The target is a bacterial limonene-1,2-epoxide hydrolase domain-containing protein.

Target sequence: MGNQENWKIARNEGVVRAFLKGWDNRDVEACMAVVTDDMCYLNQPLEAIRGKANVRKMIASIFVPAKKVEFKLVNVFGHENKVITERVDQWDWNGSGTWQMALKVCGMFELTDDGKIYEWREYYDNEYWTKMGGPSLEL

Starting minibinder sequence: SDEEEDEEVASFMAEFLAAVEENPDNEEVQQIVYQAFKAYNDYLDGKISKSQFLKAARELQPILIEVLQ

Here is the predicted structure of the unmutated complex.
């Protein structure tokens, strides 16, 4: 993890952008294309979801009620093998036709030296998520 | 087609990535690949179109080939 070359930082930011675009497109396989087999997905304050297969299941389960998704990037900062995103994630639950929730999120991504996401930590208001109709984030 | 252009985008980025991975100490390759990822990130952000990205990638490719000779 010692190389801070500009191209690696730009690559890592691109990998994270592509992952989040997969969410915007509700494309589970696009999301899974850029993660490791042992990926860990953490929605603080909840228990970690460990392993690519479980992360796939969680993302797919969220897309059942989330008929439209738009992750609005406010800031993206890359340093070494880390990317931090500040976002406003917009959600349309159950096909209402409007954005029913805009969730402020700070997400930390840890990447391997070859540019795959192995850990994703999401910091957000979990009570607000639940109040505004967000599905369970537990398997 | 749009699907063919998506494949072309992926192909360019794979090529640029392979070049810098195979030539990790080459600063010229590093700079070219940095520019490619910068354009790719702008495309993903919607700041430039897919067509504008492909134009940038097509301009960078022969420069990369020249550097690798």
């Amino acid at each position: 993890m010692g190389n801070q070359e500009n191209w690696k930082i730009a690559r890592n930011e691109g990998v994270v952008r592509a992952f989040l675009k997969g969410w915007d497109n509700r494309d589970v396989e696009a999301c899974m294309a850029v993660v490791t087999d042992d990926m860990c997905y953490l929605n603080q304050p909840l228990e970690a979801i460990r392993g690519k297969a479980n992360v796939r299941k969680m993302i797919a389960s969220i897309f059942v009620p989330a008929k439209k998704v738009e992750f609005k990037l406010v800031n993206v900062f890359g340093h070494e093998n880390k990317v931090i995103t500040e976002r406003v994630d917009q959600w349309d639950w159950n096909g209402s036709g409007t954005w029913q929730m805009a969730l402020k999120v700070c997400g930390m991504f840890e990447l391997t030296d070859d540019g795959k996401i192995y850990e994703w930590r999401e910091y957000y208001d979990n009570e607000y998520w639940t109040k505004m109709g967000g599905p369970s984030l537990e398997l | 087609s749009d699907e063919e252009e998506d494949e072309e985008v992926a192909s360019f980025m794979a090529e640029f990535l392979a070049a810098v991975e195979e030539n990790p100490d080459n600063e010229e390759v590093q700079q070219i690949v940095y520019q490619a990822f910068k354009a790719y990130n702008d495309y993903l952000d919607g700041k430039i179109s897919k067509s504008q990205f492909l134009k940038a990638a097509r301009e960078l490719q022969p420069i990369l080939i020249e550097v690798l000779q």

All structures here are predicted, and every binding outcome is computed from them rather than measured.

## Candidate 1

Problem: Binder N41, on helix 2, hydrogen-bonds to the backbone of target A10 and G14 and rests against R17. What follows from N to T at position 41?

Solution: The edit is predicted to impair binding greatly, so the starting design remains the reference. No reliable pose emerges. Threonine, shorter and branched, probably cannot reach the backbone as asparagine does.

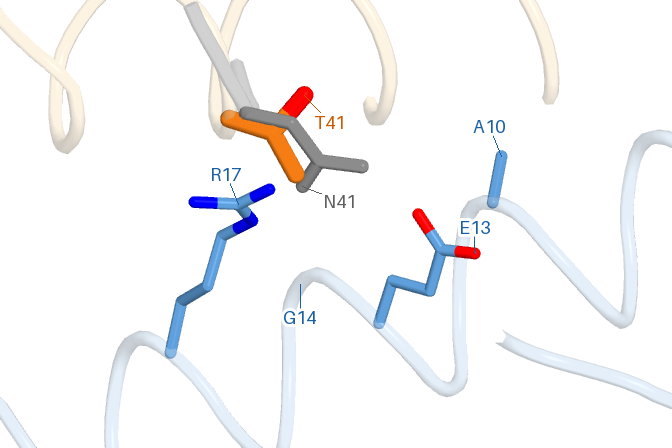
N to T at position 41, with the old side chain gray, the new one orange, and target A10, E13, G14 and R17 blue. Dashes in these pictures mark polar contacts in a single prediction; the discussion ignores those that don't recur across predictions.

## Candidate 2

Problem: Binder V20 and Q30 both touch target W7. How do V to I at position 20 and Q to E at position 30 fare?

Solution: This candidate is a poorer predicted binder than the reference. Both residues still meet target W7, and E30 adds target Q4, so the contacts leave the decline unexplained.

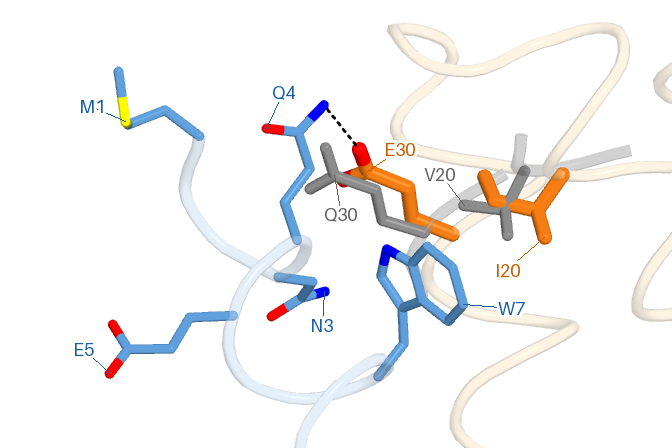
V to I at position 20 and Q to E at position 30, near target Q4 and W7.

## Candidate 3

Problem: Binder Y34 touches target N6, W7 and A10, N41 bonds to the target backbone, and L44 meets target G14 and R17. What about Y to R at position 34, N to V at position 41 and L to A at position 44?

Solution: Predicted binding is far worse, with no dependable placement. Losing a ring, an amide and a leucine together may remove too much of the contact surface.

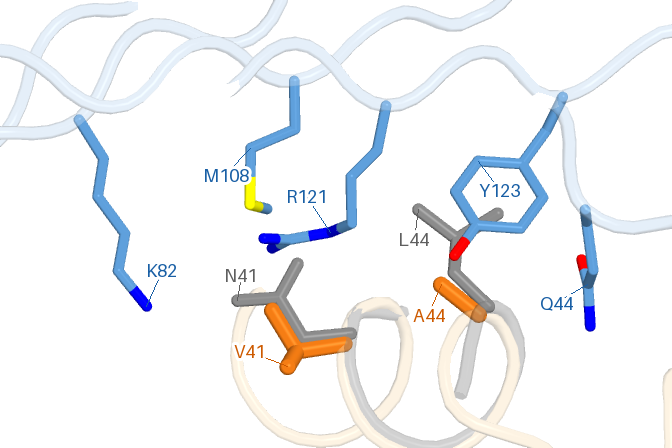
The edits at positions 41 and 44, with the reference overlaid on the new pose, near target K82, M108 and Y123.

## Candidate 4

Problem: Binder F37 lies against target A10 and R11, one turn from the binder's backbone-bonding N41. What happens with F to R at position 37 and N to D at position 41?

Solution: The pair is predicted to impair binding severely, and the pose is uncertain. Arginine may repel target R11, while aspartate lacks asparagine's side-chain hydrogen-bond donor.

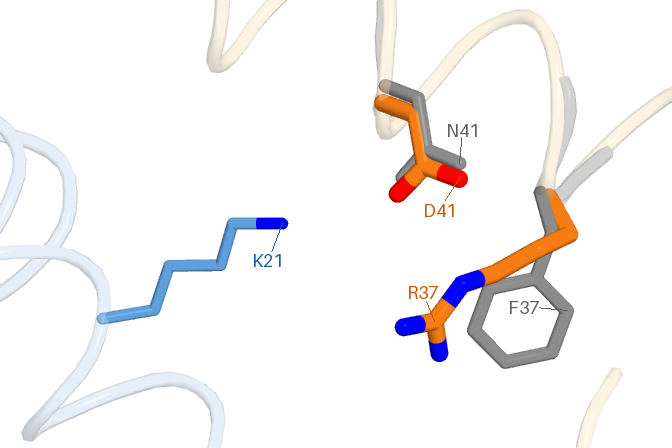
The edits at positions 37 and 41, with the reference overlaid on the new pose, near target K21.

## Candidate 5

Problem: Binder P24, in a loop, has no lasting target contact, Y34 covers target N6, W7 and A10, and D45 forms a salt bridge with target R17. What comes of P to K at position 24, Y to I at position 34 and D to E at position 45?

Solution: The candidate is predicted to bind far worse and cannot be placed reliably. Losing the ring could be responsible, as could a longer acid or a looser loop.

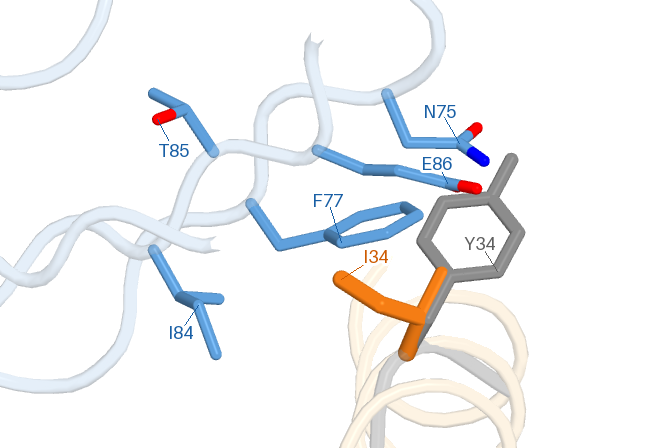
Y to I at position 34, with the reference overlaid on the new pose, near target F77 and I84.

## Candidate 6

Problem: Binder Y34 lies along target N6, W7 and A10, while N41 bonds to target A10 and G14. How do Y to F at position 34 and N to Y at position 41 compare?

Solution: They give a much poorer predicted binder, without a trustworthy pose. Phenylalanine keeps the ring, so suspicion falls on the bulk at 41, though neither edit is tested alone.

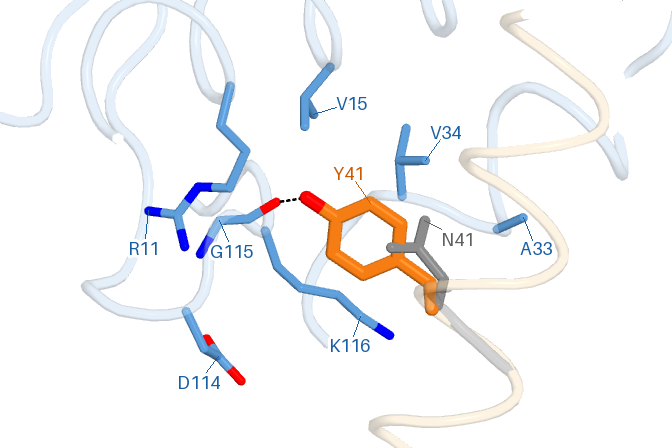
N to Y at position 41, with the reference overlaid on the new pose, near target R11, V15 and D114.

## Candidate 7

Problem: Binder Q30 and Y34 share target W7, and N41 reaches the target backbone. What results from Q to Y at position 30, Y to D at position 34 and N to Y at position 41?

Solution: Binding is predicted to be much worse, and no convincing arrangement appears. The new rings apparently cannot make up for the original ring and amide.

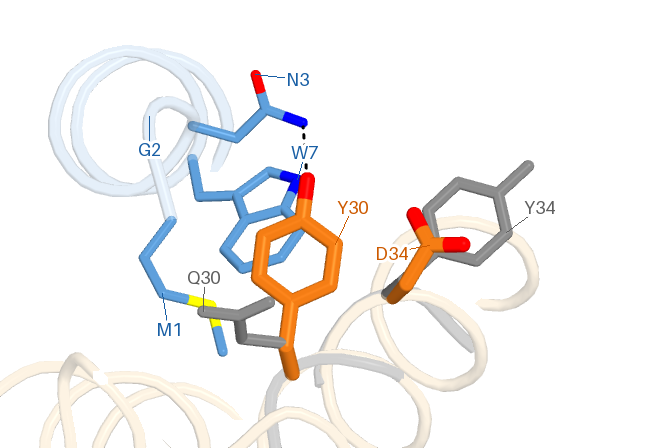
The edits at positions 30 and 34, with the reference overlaid on the new pose, near target N3 and W7.

## Candidate 8

Problem: Binder Q30 and V33 contact target W7, and N41 bonds to target A10 and G14. What do Q to K at position 30, V to A at position 33 and N to S at position 41 do?

Solution: Together they are predicted to impair binding sharply. The pose is unresolved. Alanine and serine may be too short to preserve the old contacts, and lysine's effect cannot be separated.

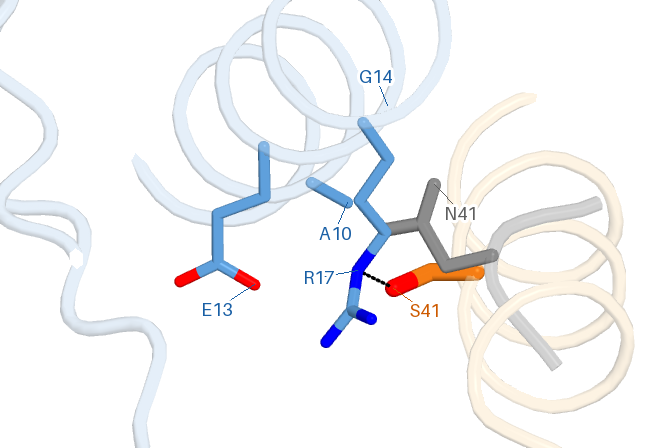
N to S at position 41, beside target A10, E13, G14 and R17.

## Candidate 9

Problem: Binder F37 meets target A10 and R11, N41 bonds to the target backbone, and D45 pairs with target R17. Where do F to D at position 37, N to L at position 41 and D to Q at position 45 lead?

Solution: The result is a far poorer predicted binder, with no credible pose. Giving up aromatic packing, hydrogen bonds and a charge pair at once probably costs too much.

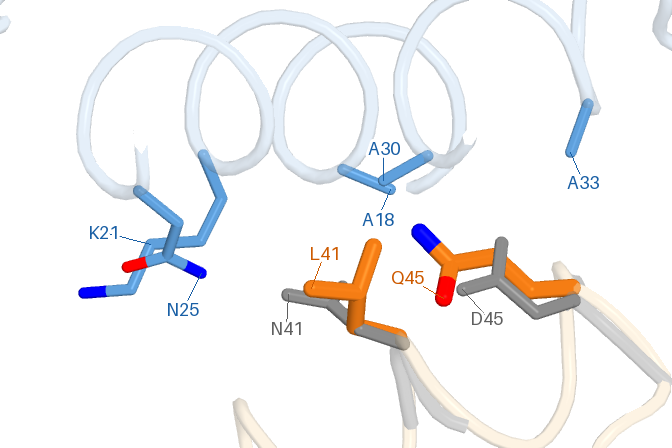
The edits at positions 41 and 45, with the reference overlaid on the new pose, near target A18, K21 and N25.

## Candidate 10

Problem: Binder V20, on helix 1, leans on target W7. What does V to M at position 20 do alone?

Solution: It is predicted to impair binding. Methionine still touches target W7, as isoleucine does in candidate 2, which suggests that extra bulk fits poorly here.

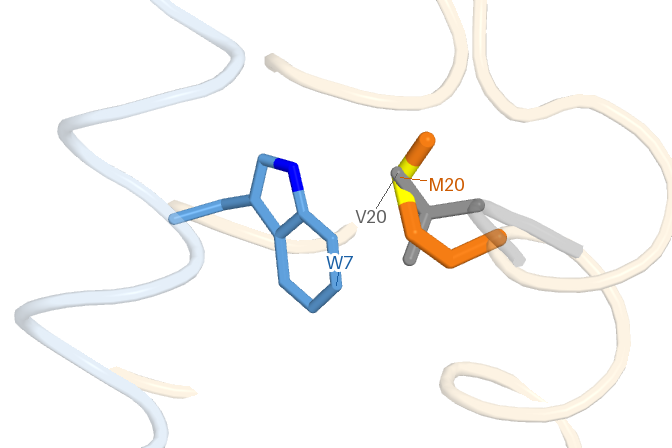
V to M at position 20, beside target W7.

## Candidate 11

Problem: Binder V20 and Q30 sit against target W7, and N41 against target A10, G14 and R17. What about V to W at position 20, Q to V at position 30 and N to M at position 41?

Solution: This candidate is predicted to bind much worse, and its placement is unreliable. Crowding at 20 may contribute, but every candidate lacking N41 fares similarly, pointing to the missing amide.

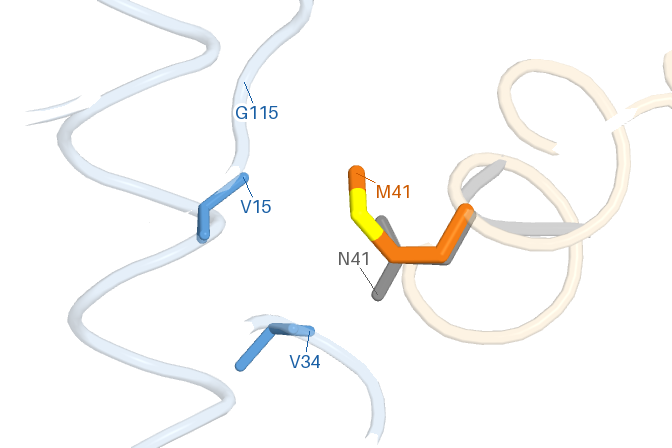
N to M at position 41, with the reference overlaid on the new pose, near target V15, V34 and G115.

## Candidate 12

Problem: The ring of binder F37 rests on target A10 and R11. What follows from F to Y at position 37?

Solution: The edit is predicted to improve binding and enters the reference. Y37 touches the same residues, so the contacts do not explain the gain. Its hydroxyl may suit the polar surroundings of target R11.

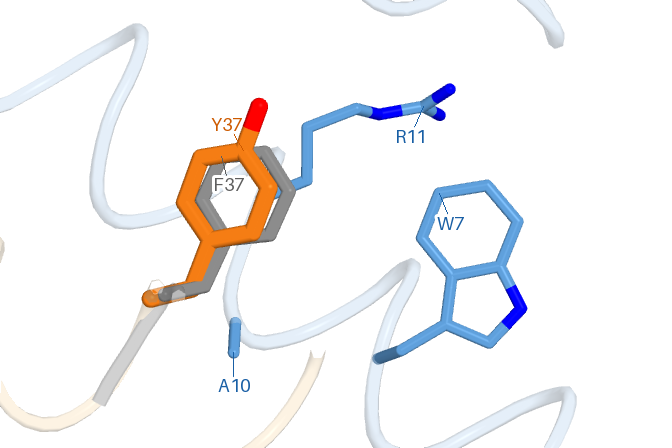
F to Y at position 37, beside target W7, A10 and R11.

## Candidate 13

Problem: Binder L17 only grazes target W7 and R11 in this reference, and S51, on helix 3, has no regular target contact. How do L to E at position 17 and S to K at position 51 fare?

Solution: The candidate is predicted to bind worse. Neither new residue holds a target contact. Glutamate may bring a charge near the interface without finding a partner.

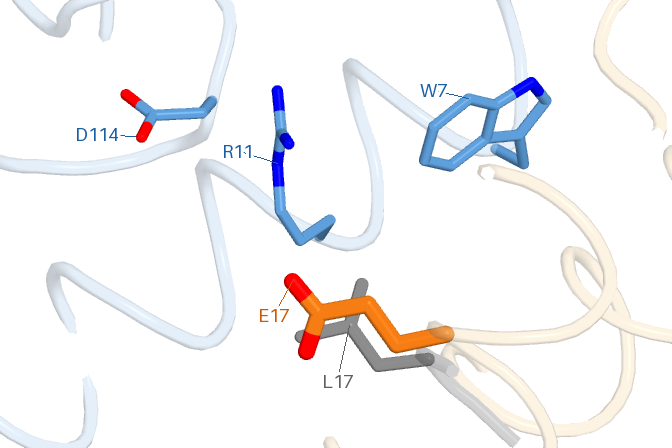
L to E at position 17, with target W7, R11 and D114.

## Candidate 14

Problem: Binder L17 brushes target W7 and R11, E21 has no stable target contact, and Q30 touches target Q4 and W7, bonding to the Q4 backbone. What happens with L to N at position 17, E to L at position 21 and Q to K at position 30?

Solution: This is a far better predicted binder, and all three edits carry forward. N17 hydrogen-bonds to target R11 and the backbone of target D114, in a loop. L21 also meets that aspartate, K30 retains only target W7, and binder Y40 gains target G14. Engaging the loop while removing a nearby negative charge plausibly helps, though no single edit can take the credit.

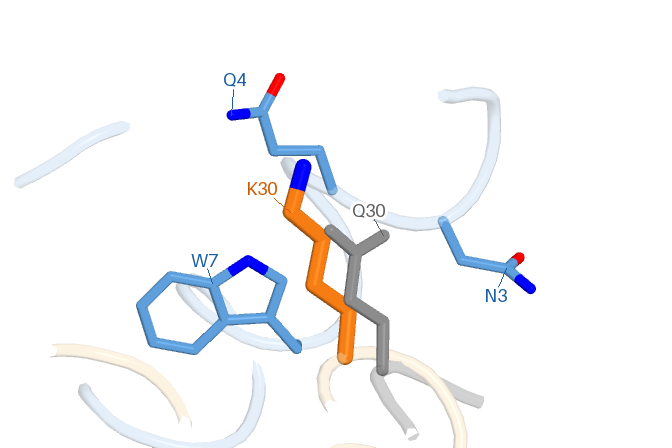
Q to K at position 30, near target N3, Q4 and W7.

## Candidate 15

Problem: Binder V20 contacts target W7, while E59, on helix 3, has no persistent target partner. What comes of V to G at position 20 and E to D at position 59?

Solution: The candidate is predicted to bind better and becomes the reference. G20 hardly reaches target W7, but binder L21 and Y37 now settle against it, and N41 adds a hydrogen bond to target R17. D59 stays unengaged. Removing the valine side chain may let its neighbours approach, although that edit is not isolated.

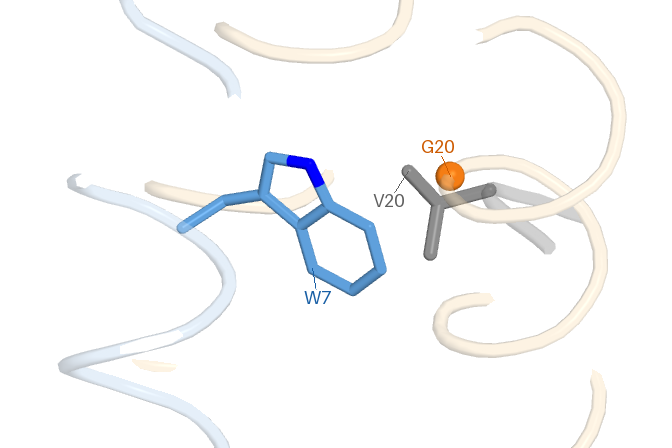
V to G at position 20, beside target W7.

## Candidate 16

Problem: Binder N17 bonds to target R11 and D114, Y37 touches target W7, A10 and R11, and L44 covers target G14, R17 and A18. What results from N to W at position 17, Y to W at position 37 and L to D at position 44?

Solution: These edits are predicted to impair binding greatly. The pose shifts. W17 keeps the backbone bond to target D114 and meets V15, V34, G115 and K116, but loses R11. W37 trades target W7 for G14, and D44 forms a salt bridge with target R17. Binder L21 leaves target W7, and N41 loses its bond to target R17. The new contacts seem a poor exchange for the old fit.

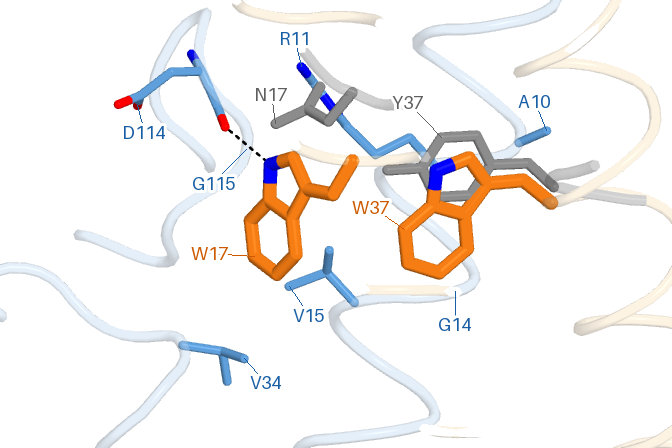
N to W at position 17 and Y to W at position 37, near target R11, V15, V34 and D114.

## Candidate 17

Problem: Binder Q31 has no consistent target contact, while Y37 spans target W7, A10 and R11. What about Q to H at position 31 and Y to W at position 37?

Solution: Predicted binding is about unchanged, and the reference stays. H31 gains no lasting contact. W37 exchanges target W7 for G14 and V15, while binder N41 loses its bond to target R17 and L44 leaves target G14. Gains and losses may cancel.

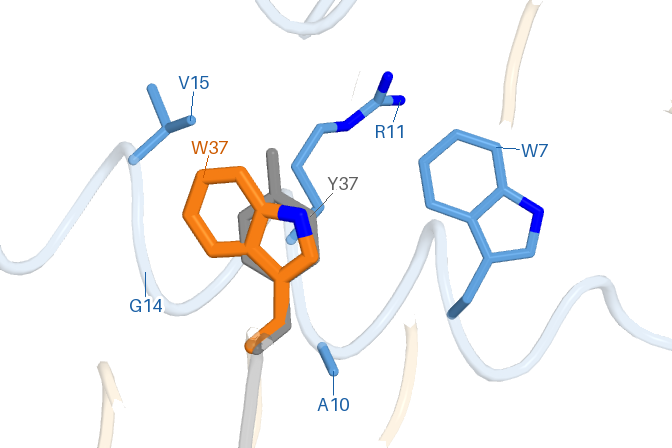
Y to W at position 37, with target W7, A10, R11, G14 and V15.

## What the target wants

Candidate 15 is the best overall, a far better predicted binder than the start. It carries N17, G20, L21, K30, Y37 and D59.

Final sequence: SDEEEDEEVASFMAEFNAAGLENPDNEEVKQIVYQAYKAYNDYLDGKISKSQFLKAARDLQPILIEVLQ

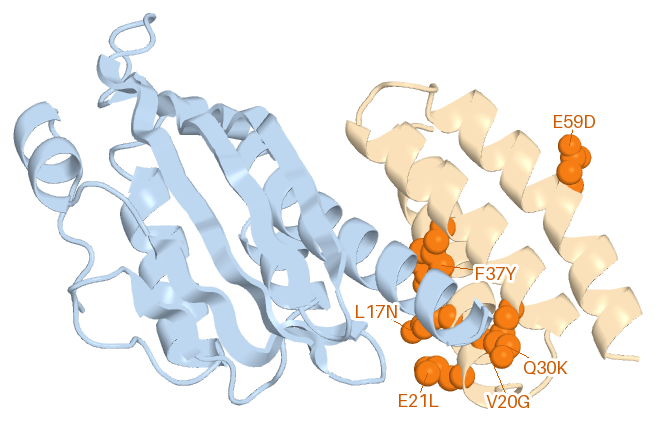
The final complex, with the target pale blue, the binder pale orange and side chains that differ from the start as orange spheres.

The predictions favor binder helix 2 lying along the target helix from N6 to A18. They prefer asparagine at 41 for bonding to the target backbone, and an aromatic ring at 37, where tyrosine beats phenylalanine and tryptophan appears comparable to tyrosine. The best design also keeps binder K30, V33 and Y34 around target W7, Y40 and hydrophobic L44 over target G14, and acidic D45 beside target R17, though none of these is tested alone.

On binder helix 1, the favored combination is an amide at 17 for target R11 and D114, minimal bulk at 20, and leucine at 21 spanning target W7 and D114. The predictions argue against replacing N41 or enlarging position 20. Less certainly, since the evidence comes from combined edits, they also disfavor charged side chains at 17, 34, 37 and 44.